Reshaping a minibinder against a Pediococcus IpaB EvcA family protein

A proline, with its rigid ring and no backbone amide hydrogen, sits in a loop at the site considered here, near several helices. The target is an IpaB EvcA family protein from Pediococcus, possibly a single domain of it, and the binder is a 64-residue minibinder. All structures and binding outcomes here are computed, and none comes from an assay.

Target sequence: MSDIKLNSEVKELLDEVNEKISGEVTFDYGTEKSGYVRYDQSYQSWQNGDLIIHVKDITAPNYTVSHELRHALLDATGYPMISFNLTSGHQDFDEQLMIVTTTLYDTVTHLNIYNWQKSHGLLTNEVQTEYLKGVQQTIKPEEKGKMDGMMHLRLLTLLDALVFYGNDFDKVADQFQLDYPISLQGAQKVYQELIQKPVDSPFALRRTVVKAFEAFDAQLERWNLPTVGGKEFVTLGSVFSNRQLRLEVRQLFQISHSEIQDKATKQRAYIGIGVTDQQNAFVLPTPPQNKSEVFFKHMYGMSIKDLFEQLNLPYSVR

Starting binder: NIEKKEEYHTKKYDIVLIEYSDGSAKLTVRNKNGFEVVQEISADDDDEFLRFLFRFFLLLALRN

Structure prediction before any mutation:
């Protein structure tokens, strides 16, 4: 068993998470010390109401543990989560879409999480060096003046780096400009869209995730590259005011018959998309045969609260 | 030596996939304005992650 010592700030955060969950947090430490930090070095799982934080790499255990604890705290306090209710019909493609869109979602949460870690002394010079090495382990330098199939990965990776360094970005700017000039420019455009307002509430998180899916695809379009389509593929948890819960479904959502399949039925999905943001907020059950018009007329007339509770759809109240 | 050549035409892209007898491959994705991106895999490339990215890029282009 590794002799890992968590500092006082991390222990206080641990106590806060333990207060918010029904069970308790436990840790499963690995033995790897790669000398860099990266998102794939840790993860969370649940067992009998307990949260298990798996720290596969112990290069920077206070950074990694606090990072995972902050994710858990946001989840436990009503911050919207993503889910994957659609399939392209190709399992490996779905898995890659899930990785890309989950990474993008997580980077938006990092606007909150890295800020907390920085203000609590957890983003030390050593951690910042280890993070840079993690970037360099993930993406290869661009060939001069050329784009390739790695541009999606470079855009994701550099976007998270901009969020991680924040005001300290000057420390790495010359290196990133040398290695990733096209991708850095694109990542800066996406980043600017994400920092317009702080990510300090469930509503702010949701709004910024929608912007992230939009801005990411807009940047791919500027590069003449295929878009990911995260707004349609990803179901994003809803945040409603009490007034919105009393509105009719038609006032907040449009039901769309997608070309993408419902994962459960393998038939083309019916998706509730927000009328304002065009974000997939839920996937509907298939309507009864030959009665789709009546089925949808009924659903459009329901209150938001009645629909979400009848379908057991998660939501937060702001 | 070309072993397999596939062409696809979507609303947004003209796509050419060429697989060579030595195991190398070339994917060209061109938009309607003639801008194109080329991704290649060499015969000596044994990185399964690069081959997965190659397929992902193809499937993204086909969906658009």
């Amino acid at each position: 068993m590794s002799d890992i010592k968590l500092n006082s700030e991390v222990k206080e955060l641990l106590d806060e998470v333990n207060e918010k969950i029904s069970g308790e947090v436990t840790f499963d430490y690995g033995t790897e010390k790669s000398g860099y930090v990266r998102y794939d070095q840790s993860y969370q799982s649940w067992q009998n109401g307990d949260l298990i934080i798996h720290v596969k790499d112990i290069t920077a255990p206070n950074y990694t543990v606090s990072h995972e604890l902050r994710h858990a705290l946001l989840d436990a306090t009503g911050y919207p989560m993503i889910s994957f209710n659609l399939t392209s019909g190709h399992q490996d493609f779905d898995e890659q879409l899930m990785i890309v869109t989950t990474t993008l979602y997580d980077t938006v949460t990092h606007l909150n999480i890295y800020n907390w870690q920085k203000s609590h002394g957890l983003l030390t010079n050593e951690v910042q060096t280890e993070y840079l090495k993690g970037v360099q382990q993930t993406i290869k330098p661009e060939e001069k003046g050329k784009m390739d199939g790695m541009m999606h990965l470079r855009l994701l990776t550099l976007l998270d780096a901009l969020v991680f360094y924040g005001n300290d970005f000057d420390k790495v700017a010359d290196q990133f400009q040398l290695d990733y000039p096209i991708s850095l420019q694109g990542a800066q455009k996406v980043y600017q869209e994400l920092i317009q307002k702080p990510v300090d509430s469930p509503f702010a998180l949701r709004r910024t995730v929608v912007k992230a899916f939009e801005a990411f695809d807009a940047q791919l379009e500027r590069w003449n590259l295929p878009t990911v389509g995260g707004k349609e593929f990803v179901t994003l948890g809803s945040v409603f005011s009490n007034r919105q819960l009393r509105l009719e479904v038609r006032q907040l959502f449009q039901i769309s018959h997608s070309e993408i399949q419902d994962k459960a039925t393998k038939q083309r999905a019916y998706i509730g998309i927000g009328v304002t943001d065009q974000q997939n907020a839920f996937v509907l059950p298939t309507p009864p045969q030959n009665k789709s018009e009546v089925f949808f007329k009924h659903m459009y007339g329901m209150s938001i609260k009645d629909l979400f509770e009848q379908l057991n759809l998660p939501y937060s109240v702001r | 030596n070309i072993e397999k050549k596939e062409e696809y035409h979507t609303k947004k892209y003209d796509i050419v996939l060429i697989e060579y007898s030595d195991g190398s491959a070339k994917l060209t994705v061109r938009n309607k304005n003639g801008f194109e991106v080329v991704q290649e895999i060499s015969a000596d490339d044994d990185d399964e992650f690069l081959r997965f990215l190659f397929r992902f890029f193809l499937l993204l282009a086909l969906r658009n």

Each design is built on the current lead, the best so far, and compared with it.

1. Let's talk about R55Y, in the binder's helix. It is predicted to help binding. The starting binder cannot be placed on the target with confidence, whereas this one can. Yet Y55 makes no lasting contact with the target, so the benefit may be indirect. This design becomes the current lead.

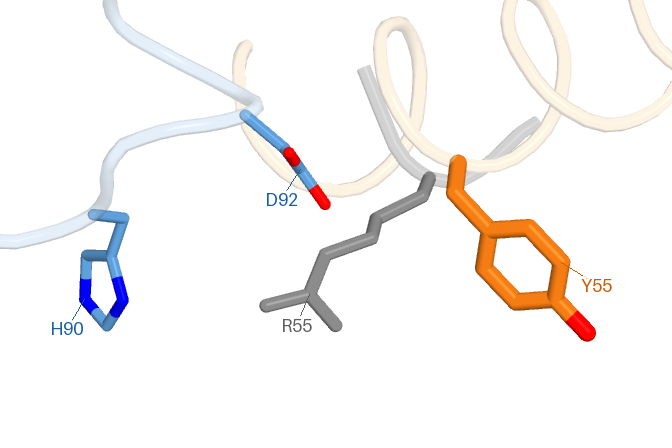
R55Y near target H90 and D92, with the old side chain in gray, the new one in orange and target residues in blue. The close-ups each come from a single predicted structure, whose polar contacts are dashed; only those that persist from model to model count as bonds in the text.

2. With F56L, also in the helix, predicted affinity falls sharply. The binder's F56 rests against target F93, Q96, L97 and V100, a largely nonpolar patch. With leucine there is no reliable pose, suggesting that this version of the binder depends on the larger ring. F56 stays.

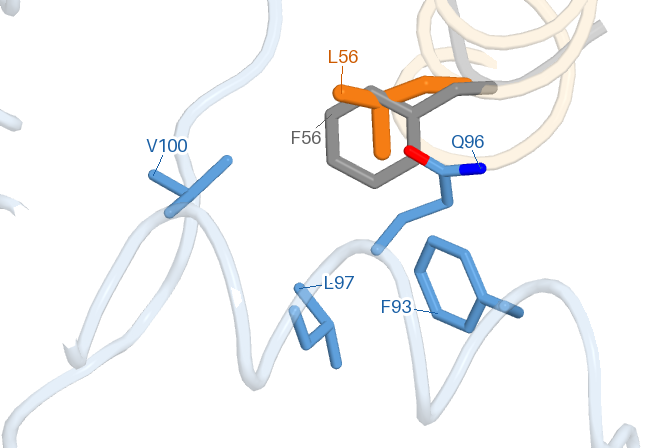
F56L with target F93, Q96, L97 and V100.

3. The effect of Y13F, in the binder's second strand, is predicted to be strongly favorable. Y13 hydrogen bonds to the backbone of target L225 and touches the loop proline, P226. F13 gives up that bond but lies along target N224, L225 and P226, and binder V29 also reaches P226. Close nonpolar packing seems worth more here than the hydroxyl. The swap is carried forward.

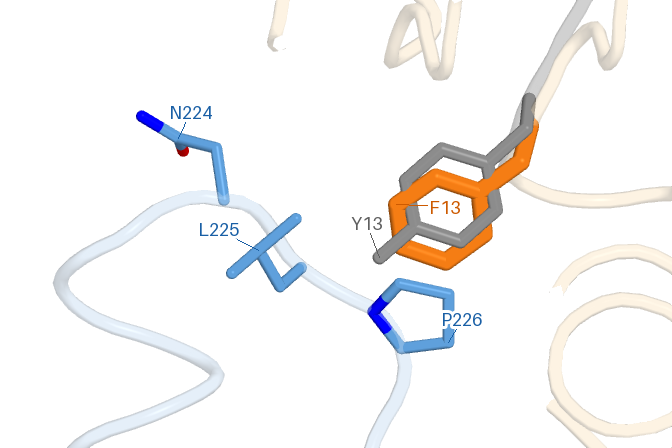
Y13F with target N224, L225 and P226.

4. The outcome of F13M is a large predicted loss of binding. The ring's contacts with target N224, L225 and P226 give way to an uncertain pose. Methionine is nonpolar but flexible, and since both tyrosine and phenylalanine support a pose, a flat ring is probably what suits this loop. F13 stays.

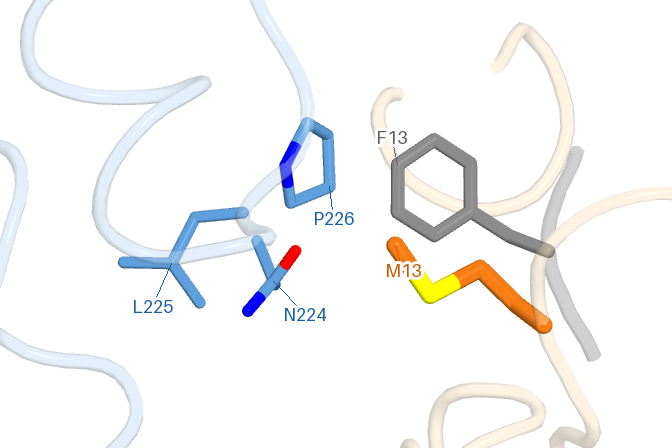
F13M with target N224, L225 and P226.

5. Next comes F57L, in the helix, which is predicted to hurt binding badly. F57 spans target G149, H152 and P226, while leucine reaches only P226. Other contacts shift, with binder F56 gaining target L97 but losing H152. In this setting the smaller side chain apparently leaves too much space unfilled. The current lead is unchanged.

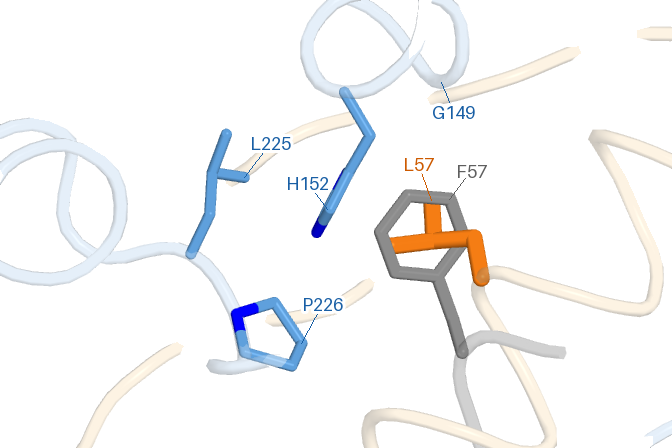
F57L with target G149, H152, L225 and P226.

6. With A61Q, further along the helix, predicted affinity drops steeply. A61 only grazes target P226, and the glutamine variant has no dependable pose. A longer, polar side chain may be hard to fit beside the proline. Alanine is kept.

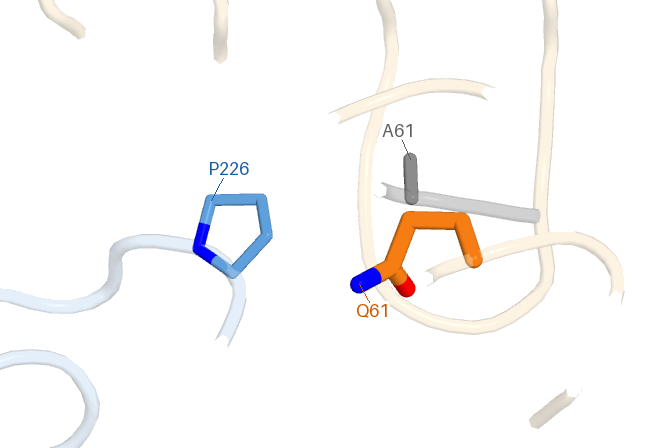
A61Q beside target P226.

7. The effect of F35E, in the fourth strand, is predicted to be detrimental. F35 leans on target N224, and glutamate hydrogen bonds to it instead. However, binder N31 loses its own hydrogen bond to N224, and binder V29 leaves P226. The new bond, along with some shifted helix contacts, does not seem to repay these losses. F35 stays.

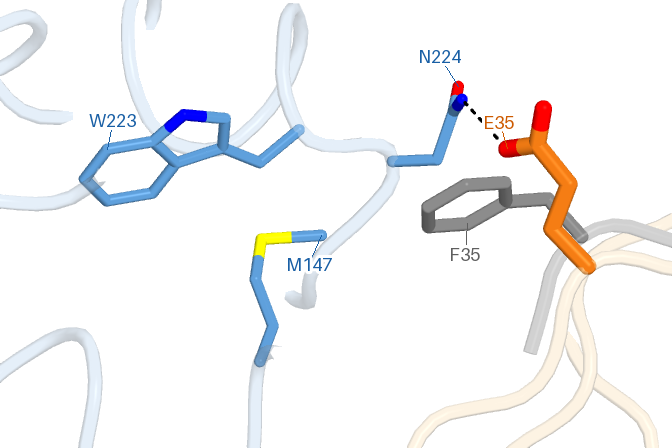
F35E with target M147, W223 and N224.

8. The outcome of combining F35E, F57L and N64Q is a predicted loss of binding. As before, binder E35 hydrogen bonds to target N224, and L57 keeps P226 but not G149 or H152. At the binder's C-terminus, Q64 preserves the asparagine's contact with P226 and hydrogen bonds to target T227, and adds packing against T227. The setback is milder than with F57L alone, but N64Q is not tested separately. None of these swaps is adopted here.

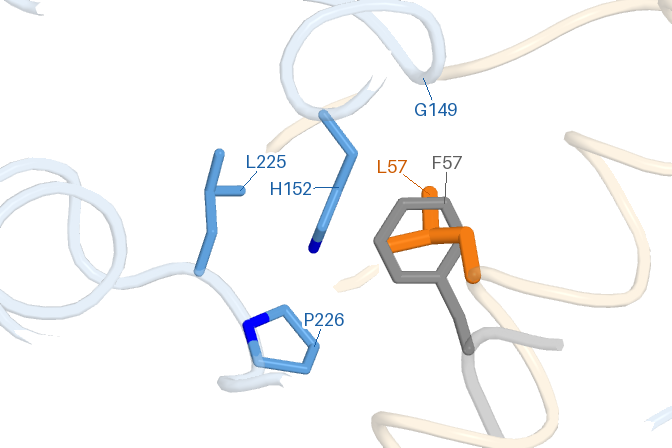
F57L, one of the combined swaps, with target G149, H152, L225 and P226.

9. Now consider F57E. It is predicted to weaken binding greatly. The ring that covers target G149, H152 and P226 becomes a carboxylate, and no convincing pose remains. Burying a charge against this mostly uncharged surface is likely to be costly. The current lead keeps F57.

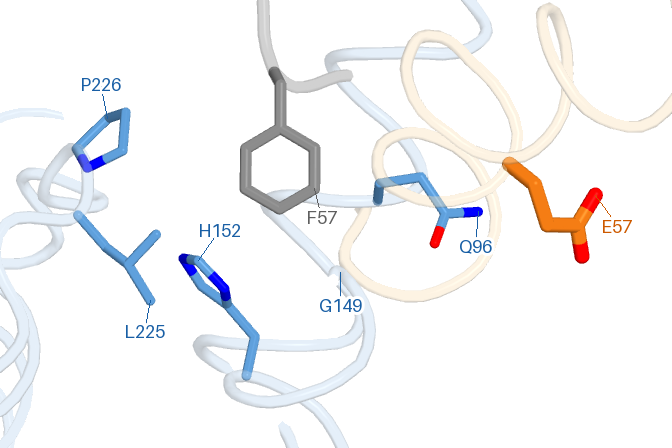
F57E, laid onto the earlier design's pose, with target Q96, G149, H152, L225 and P226.

10. With L59N, in the helix, predicted affinity rises. L59 touches target H90 and F93, while asparagine keeps only F93. Elsewhere, the backbone of binder F52 gains a hydrogen bond to target Q96 and binder L60 reaches H152, although binder F56 loses F93. The smaller, polar residue may let the helix settle differently. This becomes the current lead.

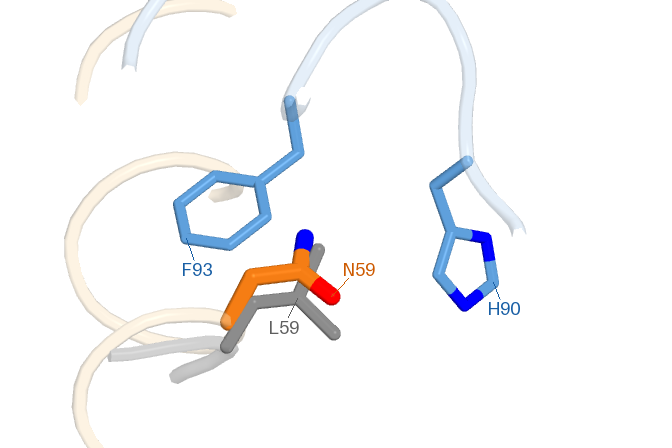
L59N with target H90 and F93.

11. The effect of L53F, also in the helix, is predicted to be favorable. Leucine touches only target M150, whereas phenylalanine reaches V100, M150, H152, L153 and L156. The ring appears to fill a hydrophobic pocket that leucine leaves partly empty. Binder F49 also gains target R38 and Y39, while the binder's strands lose some contact with L225 and P226. F53 is carried forward.

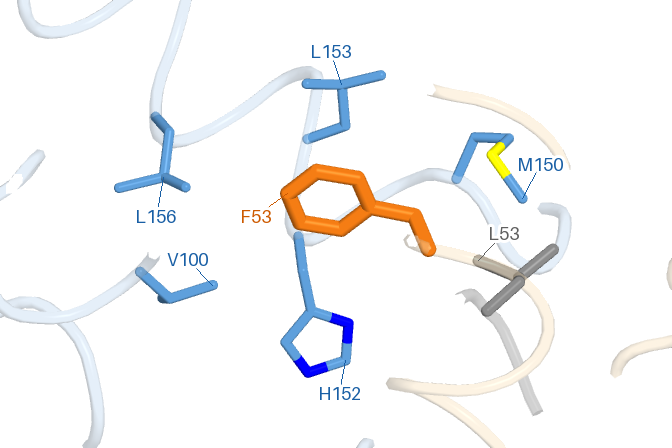
L53F, with the old binder laid onto the new pose, among target V100, M150, H152, L153 and L156.

12. The outcome of N33K is no real change in predicted binding. Neither side chain at this binder loop position holds a contact with the target, so the added charge probably has little to act on. The current lead stands.

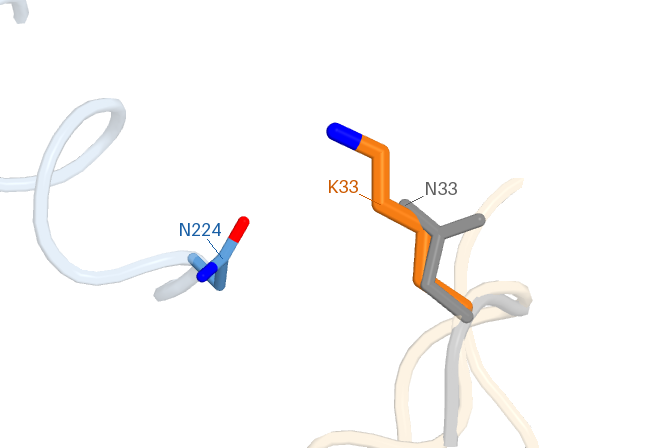
N33K near target N224.

13. Let's return to F56L. This time it leaves predicted binding about the same. F56 touches target F93, Q96, L97, V100 and H152, and leucine keeps only Q96 and V100, while binder N31 and A61 pick up target N224 and P226. The binder has gained F13, N59 and F53 since design 2, and may now have enough other support to tolerate the swap. With nothing gained, F56 stays.

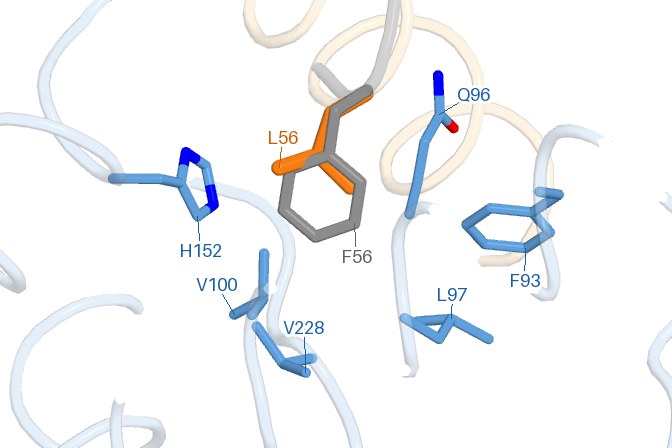
F56L with target F93, Q96, L97, V100, H152 and V228.

14. With E48R, in the helix, predicted affinity roughly matches the current lead. E48 lies near the like charge of target D40. Arginine forms a salt bridge with D40 but sits close to the positive target R38, and binder F49 loses target Y39. One repulsion seems to be traded for another, and E48 is kept.

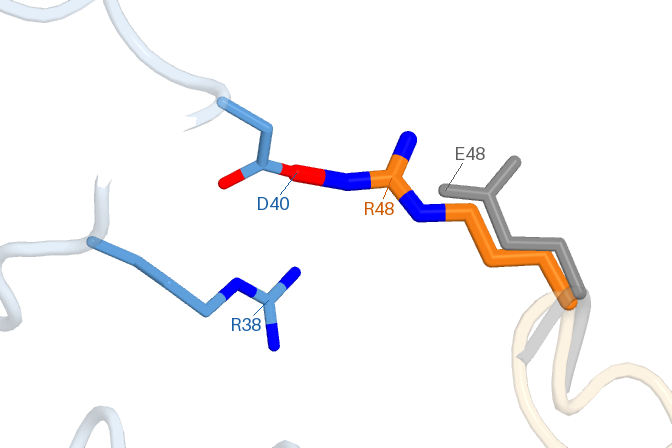
E48R with target R38 and D40.

15. The joint effect of A25L, F57L and N64Q is predicted to be favorable. Position 25, in the binder's third strand, has no stable target contact before or after. L57 keeps target G149 and P226 but gives up H152 and L225. Where N64 only brushes the loop, Q64 packs against P226 and hydrogen bonds to the backbone and side chain of T227. Binder F13 and V37 regain target L225 and F52 reaches V100, while binder R63 loses its bonds to the backbone of T227 and V228. No single swap can take the credit, though F53, which now touches H152, may make leucine at 57 easier to accept than before. All three are carried forward.

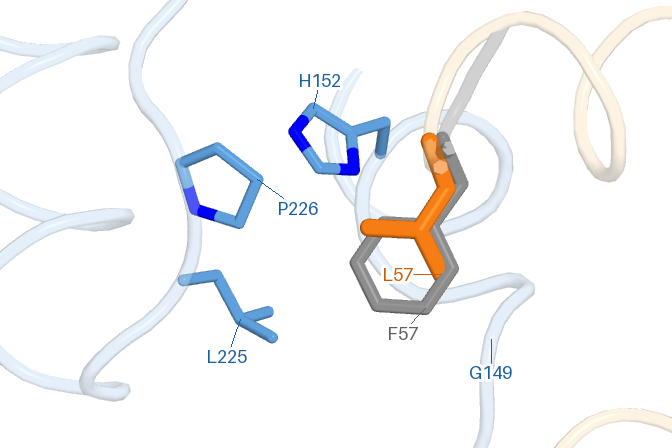
F57L, one of the combined swaps, with target G149, H152, L225 and P226.

16. The outcome of Q64E is essentially no change in predicted binding. Glutamate loses the glutamine's hydrogen bonds to target T227 and scarcely meets the loop. Binder R63, however, recovers its bonds to the backbone of T227 and V228, which may compensate. Q64 stays.

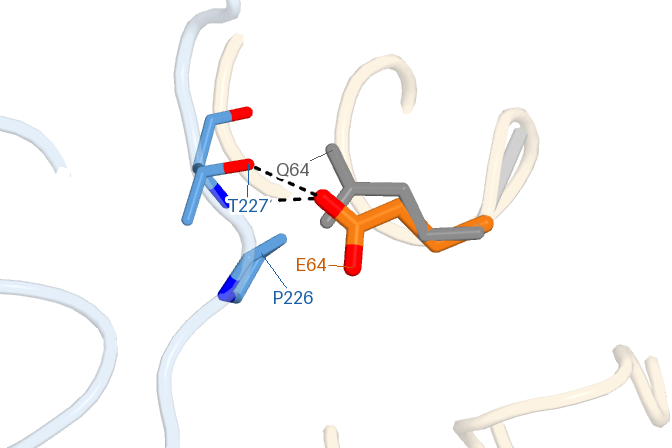
Q64E with target P226 and T227.

The best overall is design 15, which carries Y13F, A25L, L53F, R55Y, F57L, L59N and N64Q. It has a confidently modelled interface and is predicted to bind far better than the starting binder.

Final binder: NIEKKEEYHTKKFDIVLIEYSDGSLKLTVRNKNGFEVVQEISADDDDEFLRFFFYFLLNLALRQ

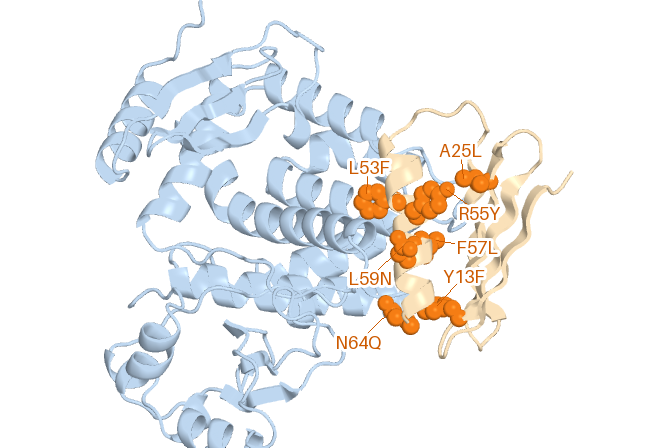
The final complex, with the target in pale blue, the binder in pale orange and side chains that differ from the start as orange spheres.

The predictions favor a nonpolar helix face against this target. Binder F53 fills the pocket among target V100, M150, H152, L153 and L156, while F56 covers F93, Q96, L97 and V100, with binder F49, F52 and L60 extending the surface. Position 57 needs a nonpolar side chain against target G149 and P226. Leucine at 56 or 57 is costly early on and acceptable only in the later, better supported binder.

Along the target's N224 to V228 loop, the predictions favor aromatic rings at binder positions 13 and 35, alanine over glutamine at 61, and a hydrogen bond partner for T227 at 63 or 64. They also prefer asparagine at binder position 59, beside target F93 and Q96, and tyrosine at 55, for reasons the contacts do not reveal. Swaps to avoid are glutamate at 35 or 57 and methionine at 13, while changing the charge at 33 or 48 brings no predicted benefit.